# Mutating a nanobody against a bacterial YlxR family protein

The target was a bacterial YlxR family protein: MSRRKILRRCVVCRRVGDREEFFRIVRKKDGELVFDPGFREFGRSAYICKRRECIEKVFRKRKLEKSLRVDSINKEIKEKLKKEMLTYIKEVKDEKTKSI

The starting nanobody, numbered sequentially along its chain, was: QVQLVESGGGSVQAGGSLRLSCAASGYTSPSIIIGWFRQAPGKEREGVAALRTLIRKTYYADSVKGRFTVSLDNAKNTVYLQMNSLKPEDTALYYCAARPVKENLKNIFAGYDYWGQGTQVTVSA

Here is the predicted structure of the unmutated complex.
């Protein structure tokens, strides 16, 4: 018996896939934006492919702002989120040489 | 500068539970490894559990596997060690410590640069 997939769509490239294939950025009810790779937070969410191209493009042309329905996002917050996503890719890649 | 503060130690009877807390601050990397260590009198300090904070990967010493659980509360920047089914041999001074992710992951209990002051756990028969 196969497990049910939870389908999501990348904000940047519009690819549809299982939610585990994407990074999640969450706007919490207090307005805080957080990187939520474990799908543990509550709030309006944006999903991004775990690829450098999509990670970089999500911060362009207000794509993230529009997806999360916010007027603006502080530059420092954008850099923090970008760094978290890119660092995560590196750490997961390092674990694939052993086991995830 | 990285600072680590433990709390939650105390005395319990065998079979009891305690939860230790490690409040972490001052780190700038989005990912670090937080480890729990313990040292009983006359023994060498040993690794107990560790957590890679960004990917939430956990590691346990065989002696505590199934009884201890490490977790992270990002909102409080706090790592917890839940200790269940405690035994007298778990009596020790417990430390949390931090290390960078990018080095020797074959030994998750080596290479810790920052250490807390320790919190005492005493398990009576």
């Amino acid at each position: 018996m196969s497990r049910r997939k939870i389908l999501r769509r990348c904000v940047v490239c519009r690819r549809v896939g299982d939610r585990e294939e994407f990074f999640r950025i969450v706007r919490k009810k207090d307005g805080e934006l957080v990187f939520d790779p474990g799908f543990r937070e509550f709030g309006r969410s944006a999903y991004i492919c775990k690829r450098r191209e999509c990670i970089e493009k999500v911060f362009r042309k207000r794509k993230l702002e529009k997806s999360l329905r916010v007027d603006s996002i502080n530059k420092e917050i954008k850099e923090k989120l970008k760094k978290e996503m890119l660092t995560y890719i590196k750490e997961v890649k390092d674990e694939k040489t052993k086991s995830i | 500068q990285v600072q680590l503060v433990e709390s939650g130690g105390g005395s319990v009877q065998a079979g009891g539970s305690l939860r230790l807390s490690c409040a972490a601050s001052g780190y700038t990397s989005p990912s670090i490894i937080i480890g729990w260590f313990r040292q009983a009198p006359g023994k060498e300090r040993e690794g107990v559990a560790a957590l890679r904070t960004l990917i939430r990967k956990t590691y346990y010493a065989d002696s505590v596997k199934g009884r201890f659980t490490v977790s992270l509360d990002n909102a409080k920047n706090t790592v917890y060690l839940q200790m269940n089914s405690l035994k007298p041999e778990d009596t020790a001074l417990y430390y949390c410590a931090a290390r960078p992710v990018k080095e020797n992951l074959k030994n998750i209990f080596a290479g810790y640069d920052y250490w807390g002051q320790g919190t005492q756990v005493t398990v009576s028969a």

Every structure and every shift in binding described here came from prediction, not experiment.

## Trial 1: p.Asn104Gly

Asn104, in the binder's CDR3, had no lasting contact with the target. Replacing it with glycine left predicted affinity about the same. Glycine made no steady contact either, suggesting that this side chain mattered little. The starting sequence remained the working design.

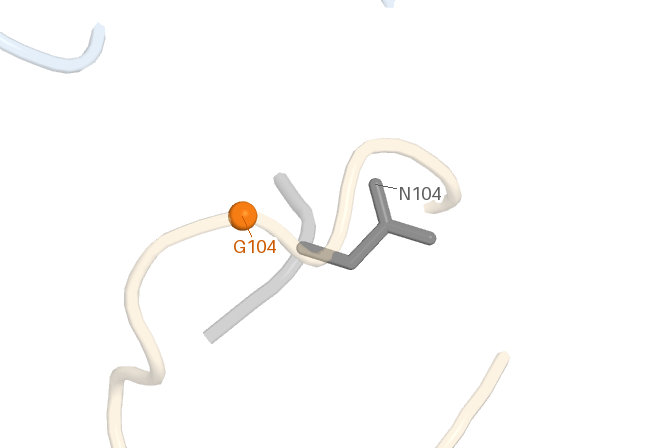
The p.Asn104Gly site, with the old binder overlaid on the new pose (old residue gray, new orange; target residues, blue in other close-ups, are too distant to appear). The close-ups each come from a single predicted structure, whose polar contacts are dashed; the text counts only contacts that most of the models share.

## Trial 2: p.Ser29Glu

In CDR1, Ser29 had no steady partner on the target and was changed to glutamate. The mutation was predicted to strengthen binding and entered the working design. Glu29 formed a salt bridge with target Lys83, so the longer, negatively charged side chain probably reached a charge that serine could not use.

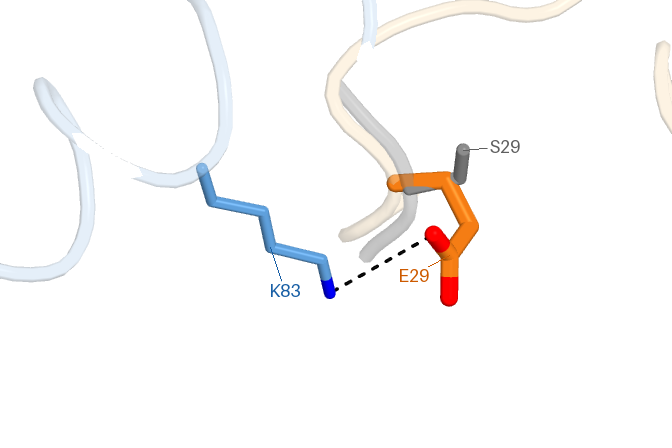
The p.Ser29Glu site with target Lys83.

## Trial 3: p.Asn104Gly

Binder Asn104, still without a stable contact, was changed to glycine in the design carrying Glu29. The calculation showed no clear preference, and the working design kept asparagine. Gly104 again found no partner, while neighboring Glu103 now lay near the like-charged Asp94 of the target.

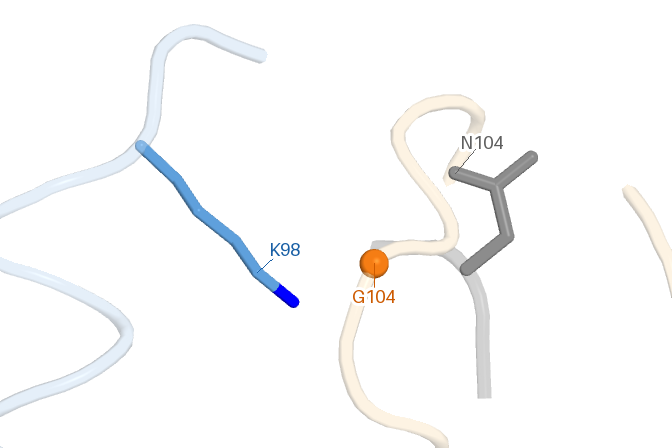
The p.Asn104Gly site with target Lys98, the old binder overlaid on the new pose.

## Trial 4: p.Ser31Lys/p.Arg56Lys

Lysine replaced both Ser31 in CDR1, which hydrogen-bonded to target Glu91, and Arg56 in CDR2, which rested against target Arg40 despite their shared charge. Predicted affinity fell sharply, and the pair was discarded.

The variant could not be placed reliably on the target. Lysine may have been too long for the space serine occupied, but neither mutation was tested alone.

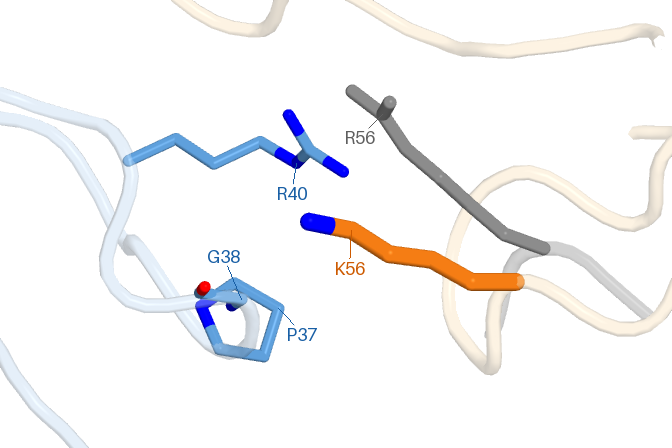
The p.Arg56Lys site with target Pro37, Gly38 and Arg40.

## Trial 5: p.Arg99Met/p.Glu103Ser

Two charged CDR3 residues, Arg99 and Glu103, became methionine and serine. Neither had engaged the target consistently. The variant outperformed the working design in silico and replaced it.

Met99 made no steady contact, whereas Ser103 hydrogen-bonded to target Lys90. Removing a negative charge near target Asp94 may also have helped, although the contributions of the two mutations could not be separated.

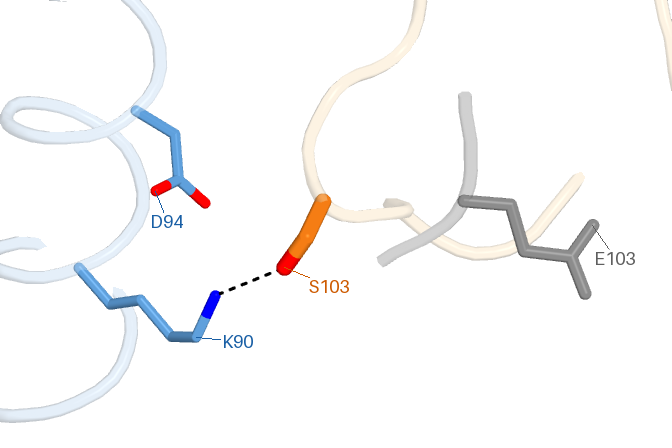
The p.Glu103Ser site with target Lys90 and Asp94, the old binder overlaid on the new pose.

## Trial 6: p.Leu105Val

Leu105 in CDR3, which only grazed target Lys98, was shortened to valine. Predicted binding was essentially unchanged, so leucine stayed. Valine brushed the same lysine, and apparently neither side chain contributed much in this pose.

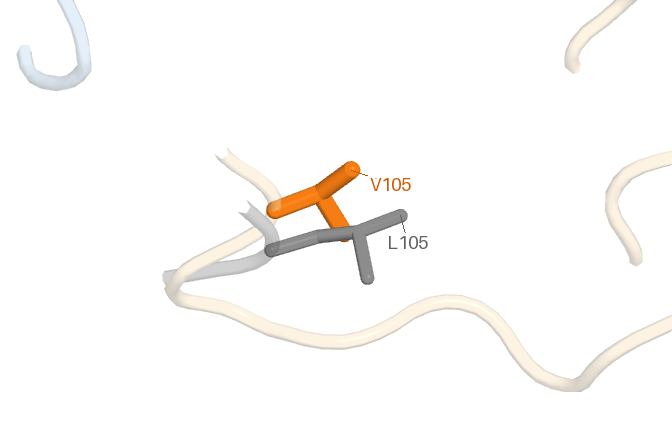
The p.Leu105Val site, with no target residue near enough to show.

## Trial 7: p.Ile55Leu

Ile55 in CDR2 lay against Tyr88, Glu91 and Val92 on a target helix. Swapping it for its isomer leucine was predicted to weaken binding, and the mutation was dropped.

Leu55 still touched target Tyr88 and Glu91 but lost Val92, and binder Arg52 stopped packing against Glu91. Moving the side chain's branch point probably loosened the fit, even with size and hydrophobicity preserved.

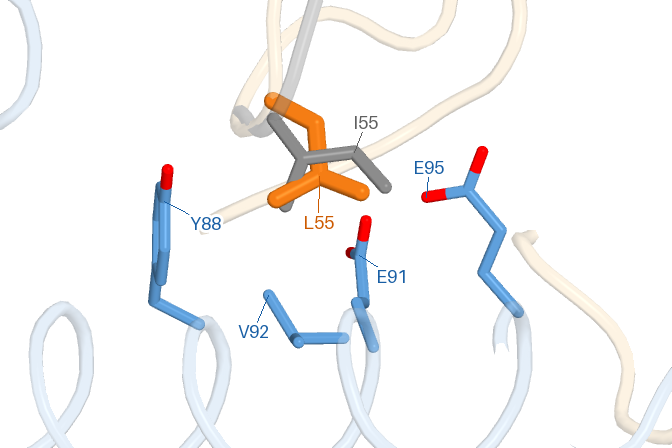
The p.Ile55Leu site with target Tyr88, Glu91, Val92 and Glu95.

## Trial 8: p.Leu54Tyr/p.Tyr59Pro

This trial altered two CDR2 residues: Leu54, nestled against target Phe35, Thr87 and Tyr88, and Tyr59, hydrogen-bonded to target Glu95. The calculation strongly disfavored the pair, leaving the working design unchanged.

No dependable model of the complex emerged. Tyrosine might have crowded the leucine's site, or proline might have distorted the binder's backbone while removing a hydrogen bond donor.

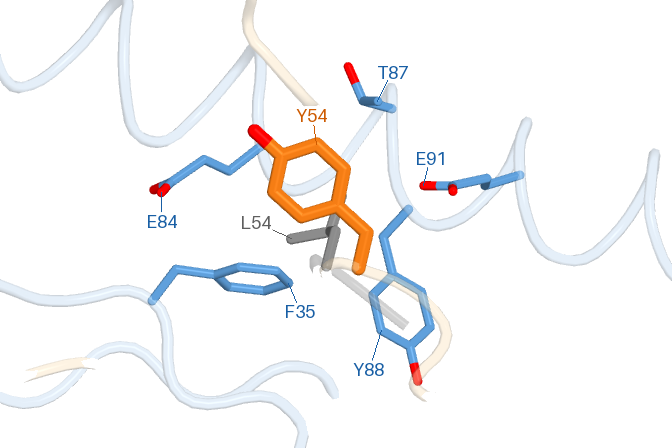
The p.Leu54Tyr site overlaid on the earlier design's pose, with target Phe35, Glu84, Thr87, Tyr88 and Glu91.

## Trial 9: p.Ile55Asn

Binder Ile55, in contact with target Tyr88, Glu91 and Val92, was next changed to asparagine. This variant was expected to be a much weaker binder and was set aside. Its position on the target was too uncertain to assign contacts, but a short polar amide plausibly made a poor partner for the nonpolar surfaces of tyrosine and valine.

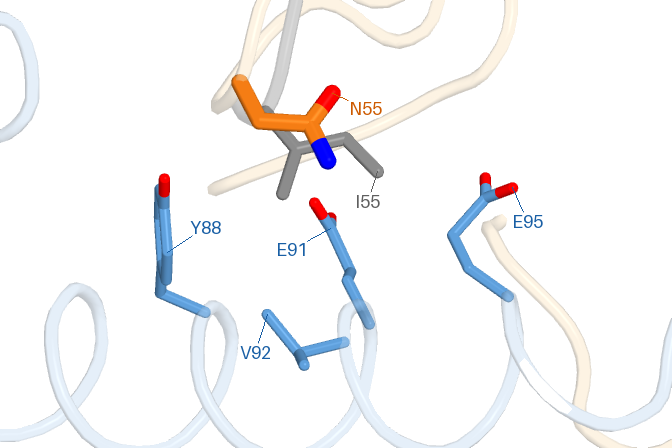
The p.Ile55Asn site with target Tyr88, Glu91, Val92 and Glu95.

## Trial 10: p.Arg52Lys

Arg52 in CDR2 packed against target Glu91 and Glu95 and formed salt bridges with them. With lysine in its place, predicted affinity rose, and the mutation was carried forward.

Lys52 kept only the bridge to Glu95 and sat near the target's positively charged Lys98, so its own contacts did not explain the gain. Binder Ser103, however, acquired a hydrogen bond to target Asp94, suggesting that the smaller side chain let CDR3 settle differently.

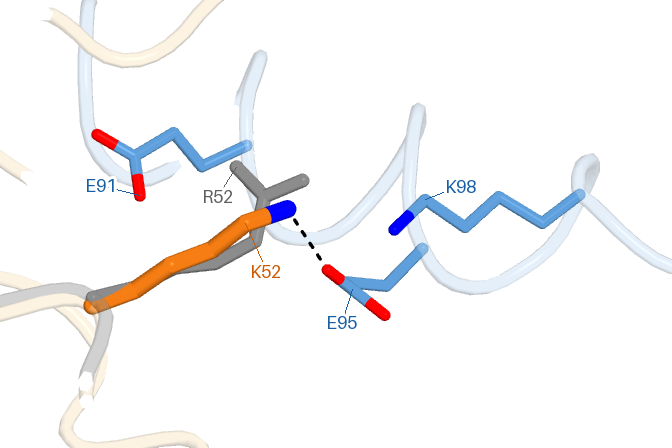
The p.Arg52Lys site with target Glu91, Glu95 and Lys98.

## Trial 11: p.Tyr59Trp

Tryptophan replaced binder Tyr59, a hydrogen bond partner of target Glu95. The two designs performed about equally in silico, and tyrosine was retained. Trp59 leaned on Glu95 instead of hydrogen-bonding to it, and binder Lys57 also packed there, perhaps offsetting the lost bond.

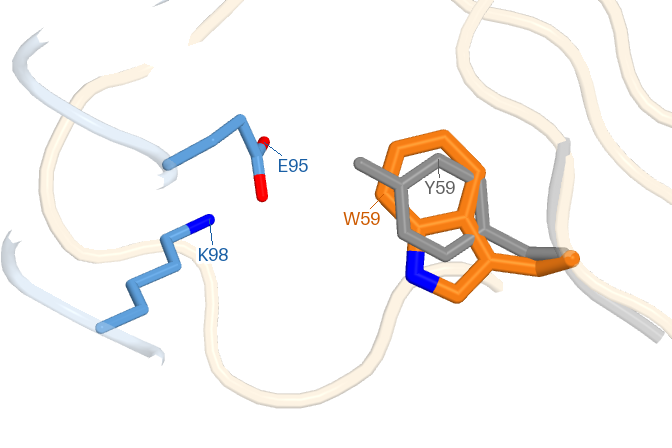
The p.Tyr59Trp site with target Glu95 and Lys98.

## Trial 12: p.Pro30Asn/p.Ile55Thr

Pro30 in CDR1 rested on target Lys83, Glu84 and Thr87, while binder Ile55 now touched target Tyr88 and Glu91. With asparagine and threonine at these positions, the variant underperformed in silico and was not kept.

Asn30 held on to Glu84 alone. Thr55 preserved the isoleucine's contacts and added a hydrogen bond to target Glu95. This pattern pointed toward lost packing at position 30, though either mutation could have contributed.

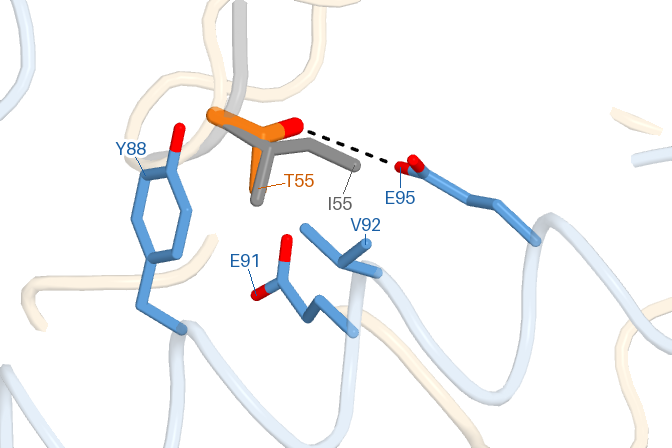
The p.Ile55Thr site with target Tyr88, Glu91, Val92 and Glu95.

## Trial 13: p.Leu54Phe

Binder Leu54, at this stage surrounded by target Phe35, Thr87, Tyr88 and Glu91, was enlarged to phenylalanine. The mutation was predicted to weaken binding greatly, so leucine remained.

Phe54 kept most of those neighbors but traded Glu91 for Glu84, and binder Pro30 lost touch with target Lys83. These modest changes did not fully explain so large a drop. The ring may have been too bulky for the site, consistent with the earlier variant containing Tyr54.

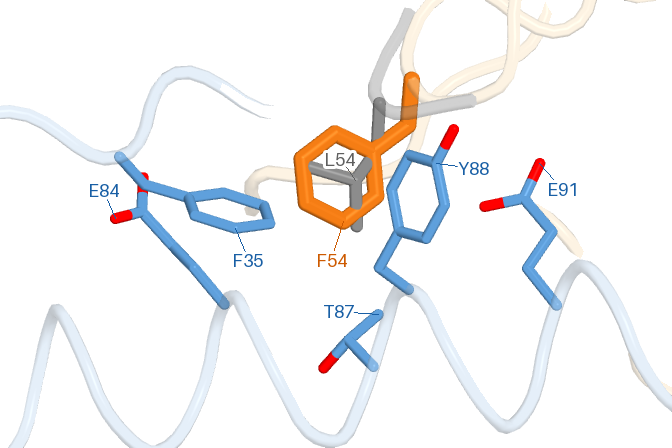
The p.Leu54Phe site with target Phe35, Glu84, Thr87, Tyr88 and Glu91.

## Trial 14: p.Ile55Arg

Arginine was substituted for binder Ile55, which lay against target Tyr88 and Glu91. The calculation favored this variant, and it became the working design.

Arg55 packed against target Tyr88 and Val92 and formed a salt bridge with Glu95. Binder Lys57 also bridged to Glu95, binder Tyr59 gave up its bond there, and binder Lys52 hydrogen-bonded to the backbone of target Ile100. Unlike leucine, asparagine or threonine, arginine combines a hydrocarbon stem with a positive tip, which probably suited a nonpolar patch bordered by an acid.

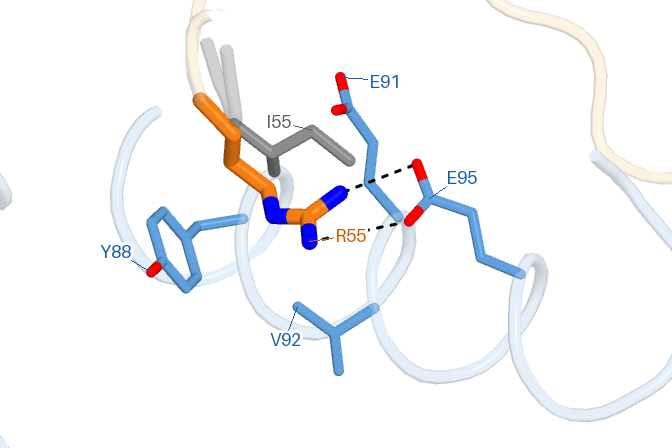
The p.Ile55Arg site with target Tyr88, Glu91, Val92 and Glu95.

## Trial 15: p.Val101Gly

Val101 in CDR3 sat against target Glu91, and glycine removed its side chain. Predicted affinity dropped steeply, and the working design kept valine.

Gly101 made no lasting contact. Hydrogen bonds that the working design by now made to the target's C-terminal tail also vanished: from binder Tyr59 to the Ile100 backbone, and from the backbones of binder Lys102 and Leu105 to Ser99. Valine likely both supplied packing and held CDR3 in shape.

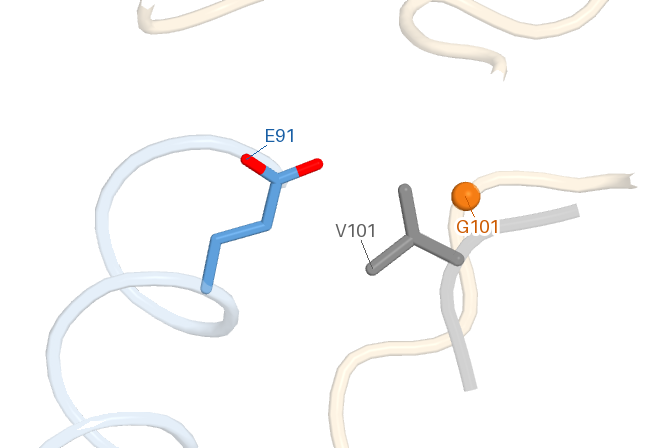
The p.Val101Gly site with target Glu91.

## Trial 16: p.Pro30Ser

Binder Pro30, seated on target Lys83, Glu84 and Thr87, was changed to serine. The result was expected to be a weaker binder, so proline was kept.

Ser30 touched and hydrogen-bonded to Glu84 but lost Lys83 and Thr87, and the CDR3 backbone bonds to target Ser99 disappeared. A new hydrogen bond apparently could not replace the packing and rigidity of the proline ring.

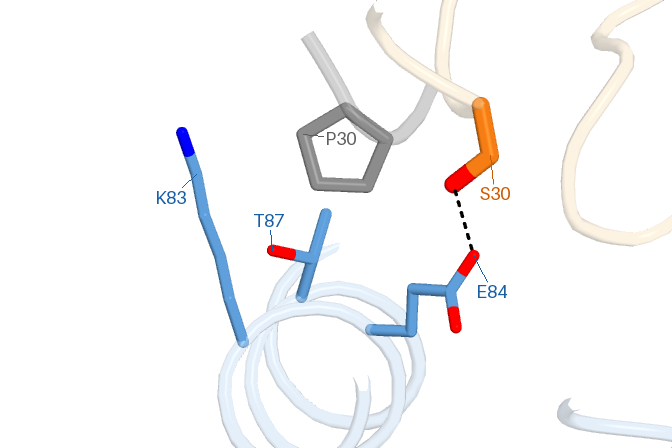
The p.Pro30Ser site with target Lys83, Glu84 and Thr87.

## Trial 17: p.Leu105Tyr

Tyrosine replaced binder Leu105, whose backbone now hydrogen-bonded to target Ser99 and Ile100. The mutation was disfavored by the calculation and was not adopted.

Tyr105 merely skimmed target Lys98. Binder Tyr59 and Lys102 lost their bonds to the tail, and binder Lys57 lost its salt bridge to target Glu95. The larger side chain may have disturbed the backbone pairing, which had not been present when valine was tolerated here.

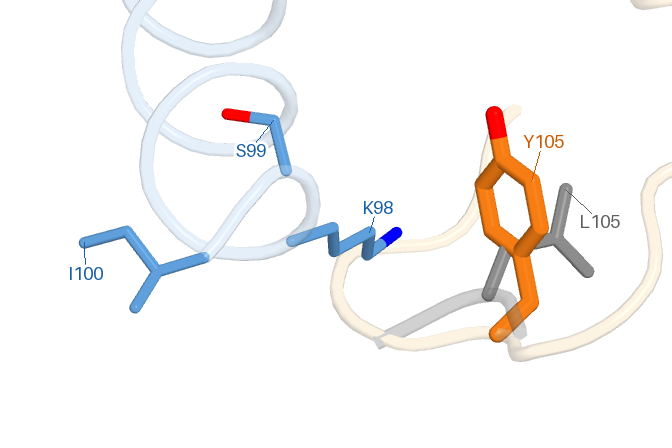
The p.Leu105Tyr site with target Lys98, Ser99 and Ile100.

## Trial 18: p.Pro30Tyr/p.Asn104Ser

Binder Pro30, packed against target Lys83, Glu84 and Thr87, became tyrosine, while binder Asn104, in faint contact with target Lys98 and Ser99, became serine. The variant underperformed by a wide margin in silico and was rejected.

Tyr30 contacted target Lys80, Lys83 and Glu84 but missed Thr87, as asparagine and serine had. Ser104 hardly reached Lys98, and hydrogen bonds to the tail were lost. Losing proline seemed the likelier cause, although this trial did not isolate it.

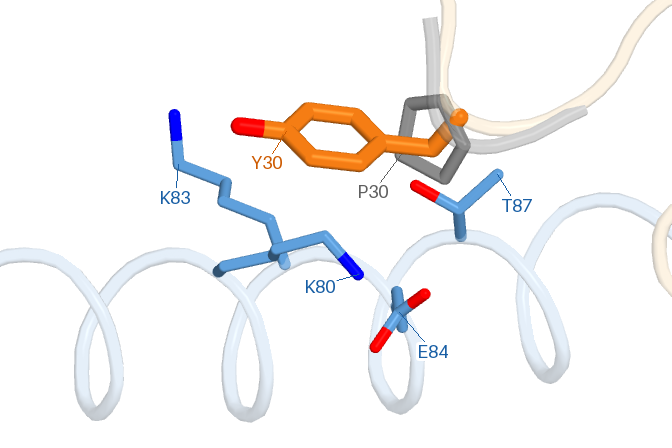
The p.Pro30Tyr site with target Lys80, Lys83, Glu84 and Thr87.

## The final design: p.Ser29Glu/p.Arg52Lys/p.Ile55Arg/p.Arg99Met/p.Glu103Ser

The best design overall came from trial 14. Its interface was modelled with confidence, and it was predicted to bind far more strongly than the starting nanobody.

Its sequence was: QVQLVESGGGSVQAGGSLRLSCAASGYTEPSIIIGWFRQAPGKEREGVAALKTLRRKTYYADSVKGRFTVSLDNAKNTVYLQMNSLKPEDTALYYCAAMPVKSNLKNIFAGYDYWGQGTQVTVSA

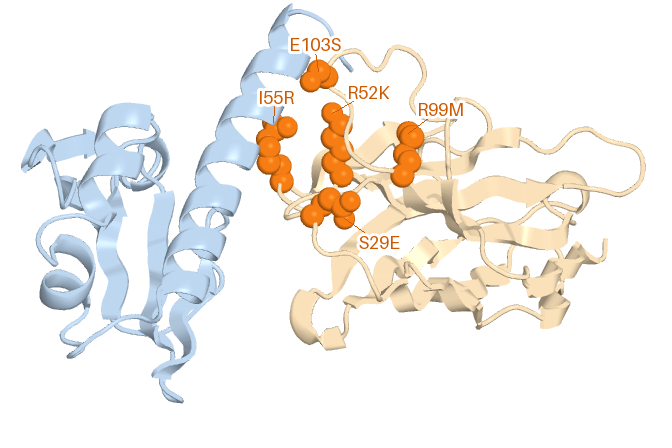
The final complex, with the target pale blue, the binder pale orange and the side chains that differ from the start as orange spheres.

## What this target wants from a binder

The predictions favored compact, nonpolar binder residues along the target helix: Pro30 against Lys83, Glu84 and Thr87, Leu54 against Thr87, Tyr88 and the nearby strand residue Phe35, and Val101 against Glu91. Position 55 did best with arginine, which combined packing on target Tyr88 and Val92 with a salt bridge.

Around this core, the calculations preferred complementary charges and small polar groups. Binder Glu29 faced target Lys83, and binder Lys52, Arg55 and Lys57 gathered around target Glu95. Binder Ser31 hydrogen-bonded to target Glu91, and binder Ser103, introduced together with Met99, to target Lys90 and Asp94. The target's tail, from Lys98 to Ile100, was held by the CDR3 backbone with help from binder Lys52, Tyr59, Lys106 and Ile108.

The predictions argued against aromatic rings at binder positions 54 and 105, leucine or asparagine at 55, glycine at 101, and the tested replacements of Pro30. Glycine at 104, valine at 105 and tryptophan at 59 brought no predicted gain in the designs where they were tried.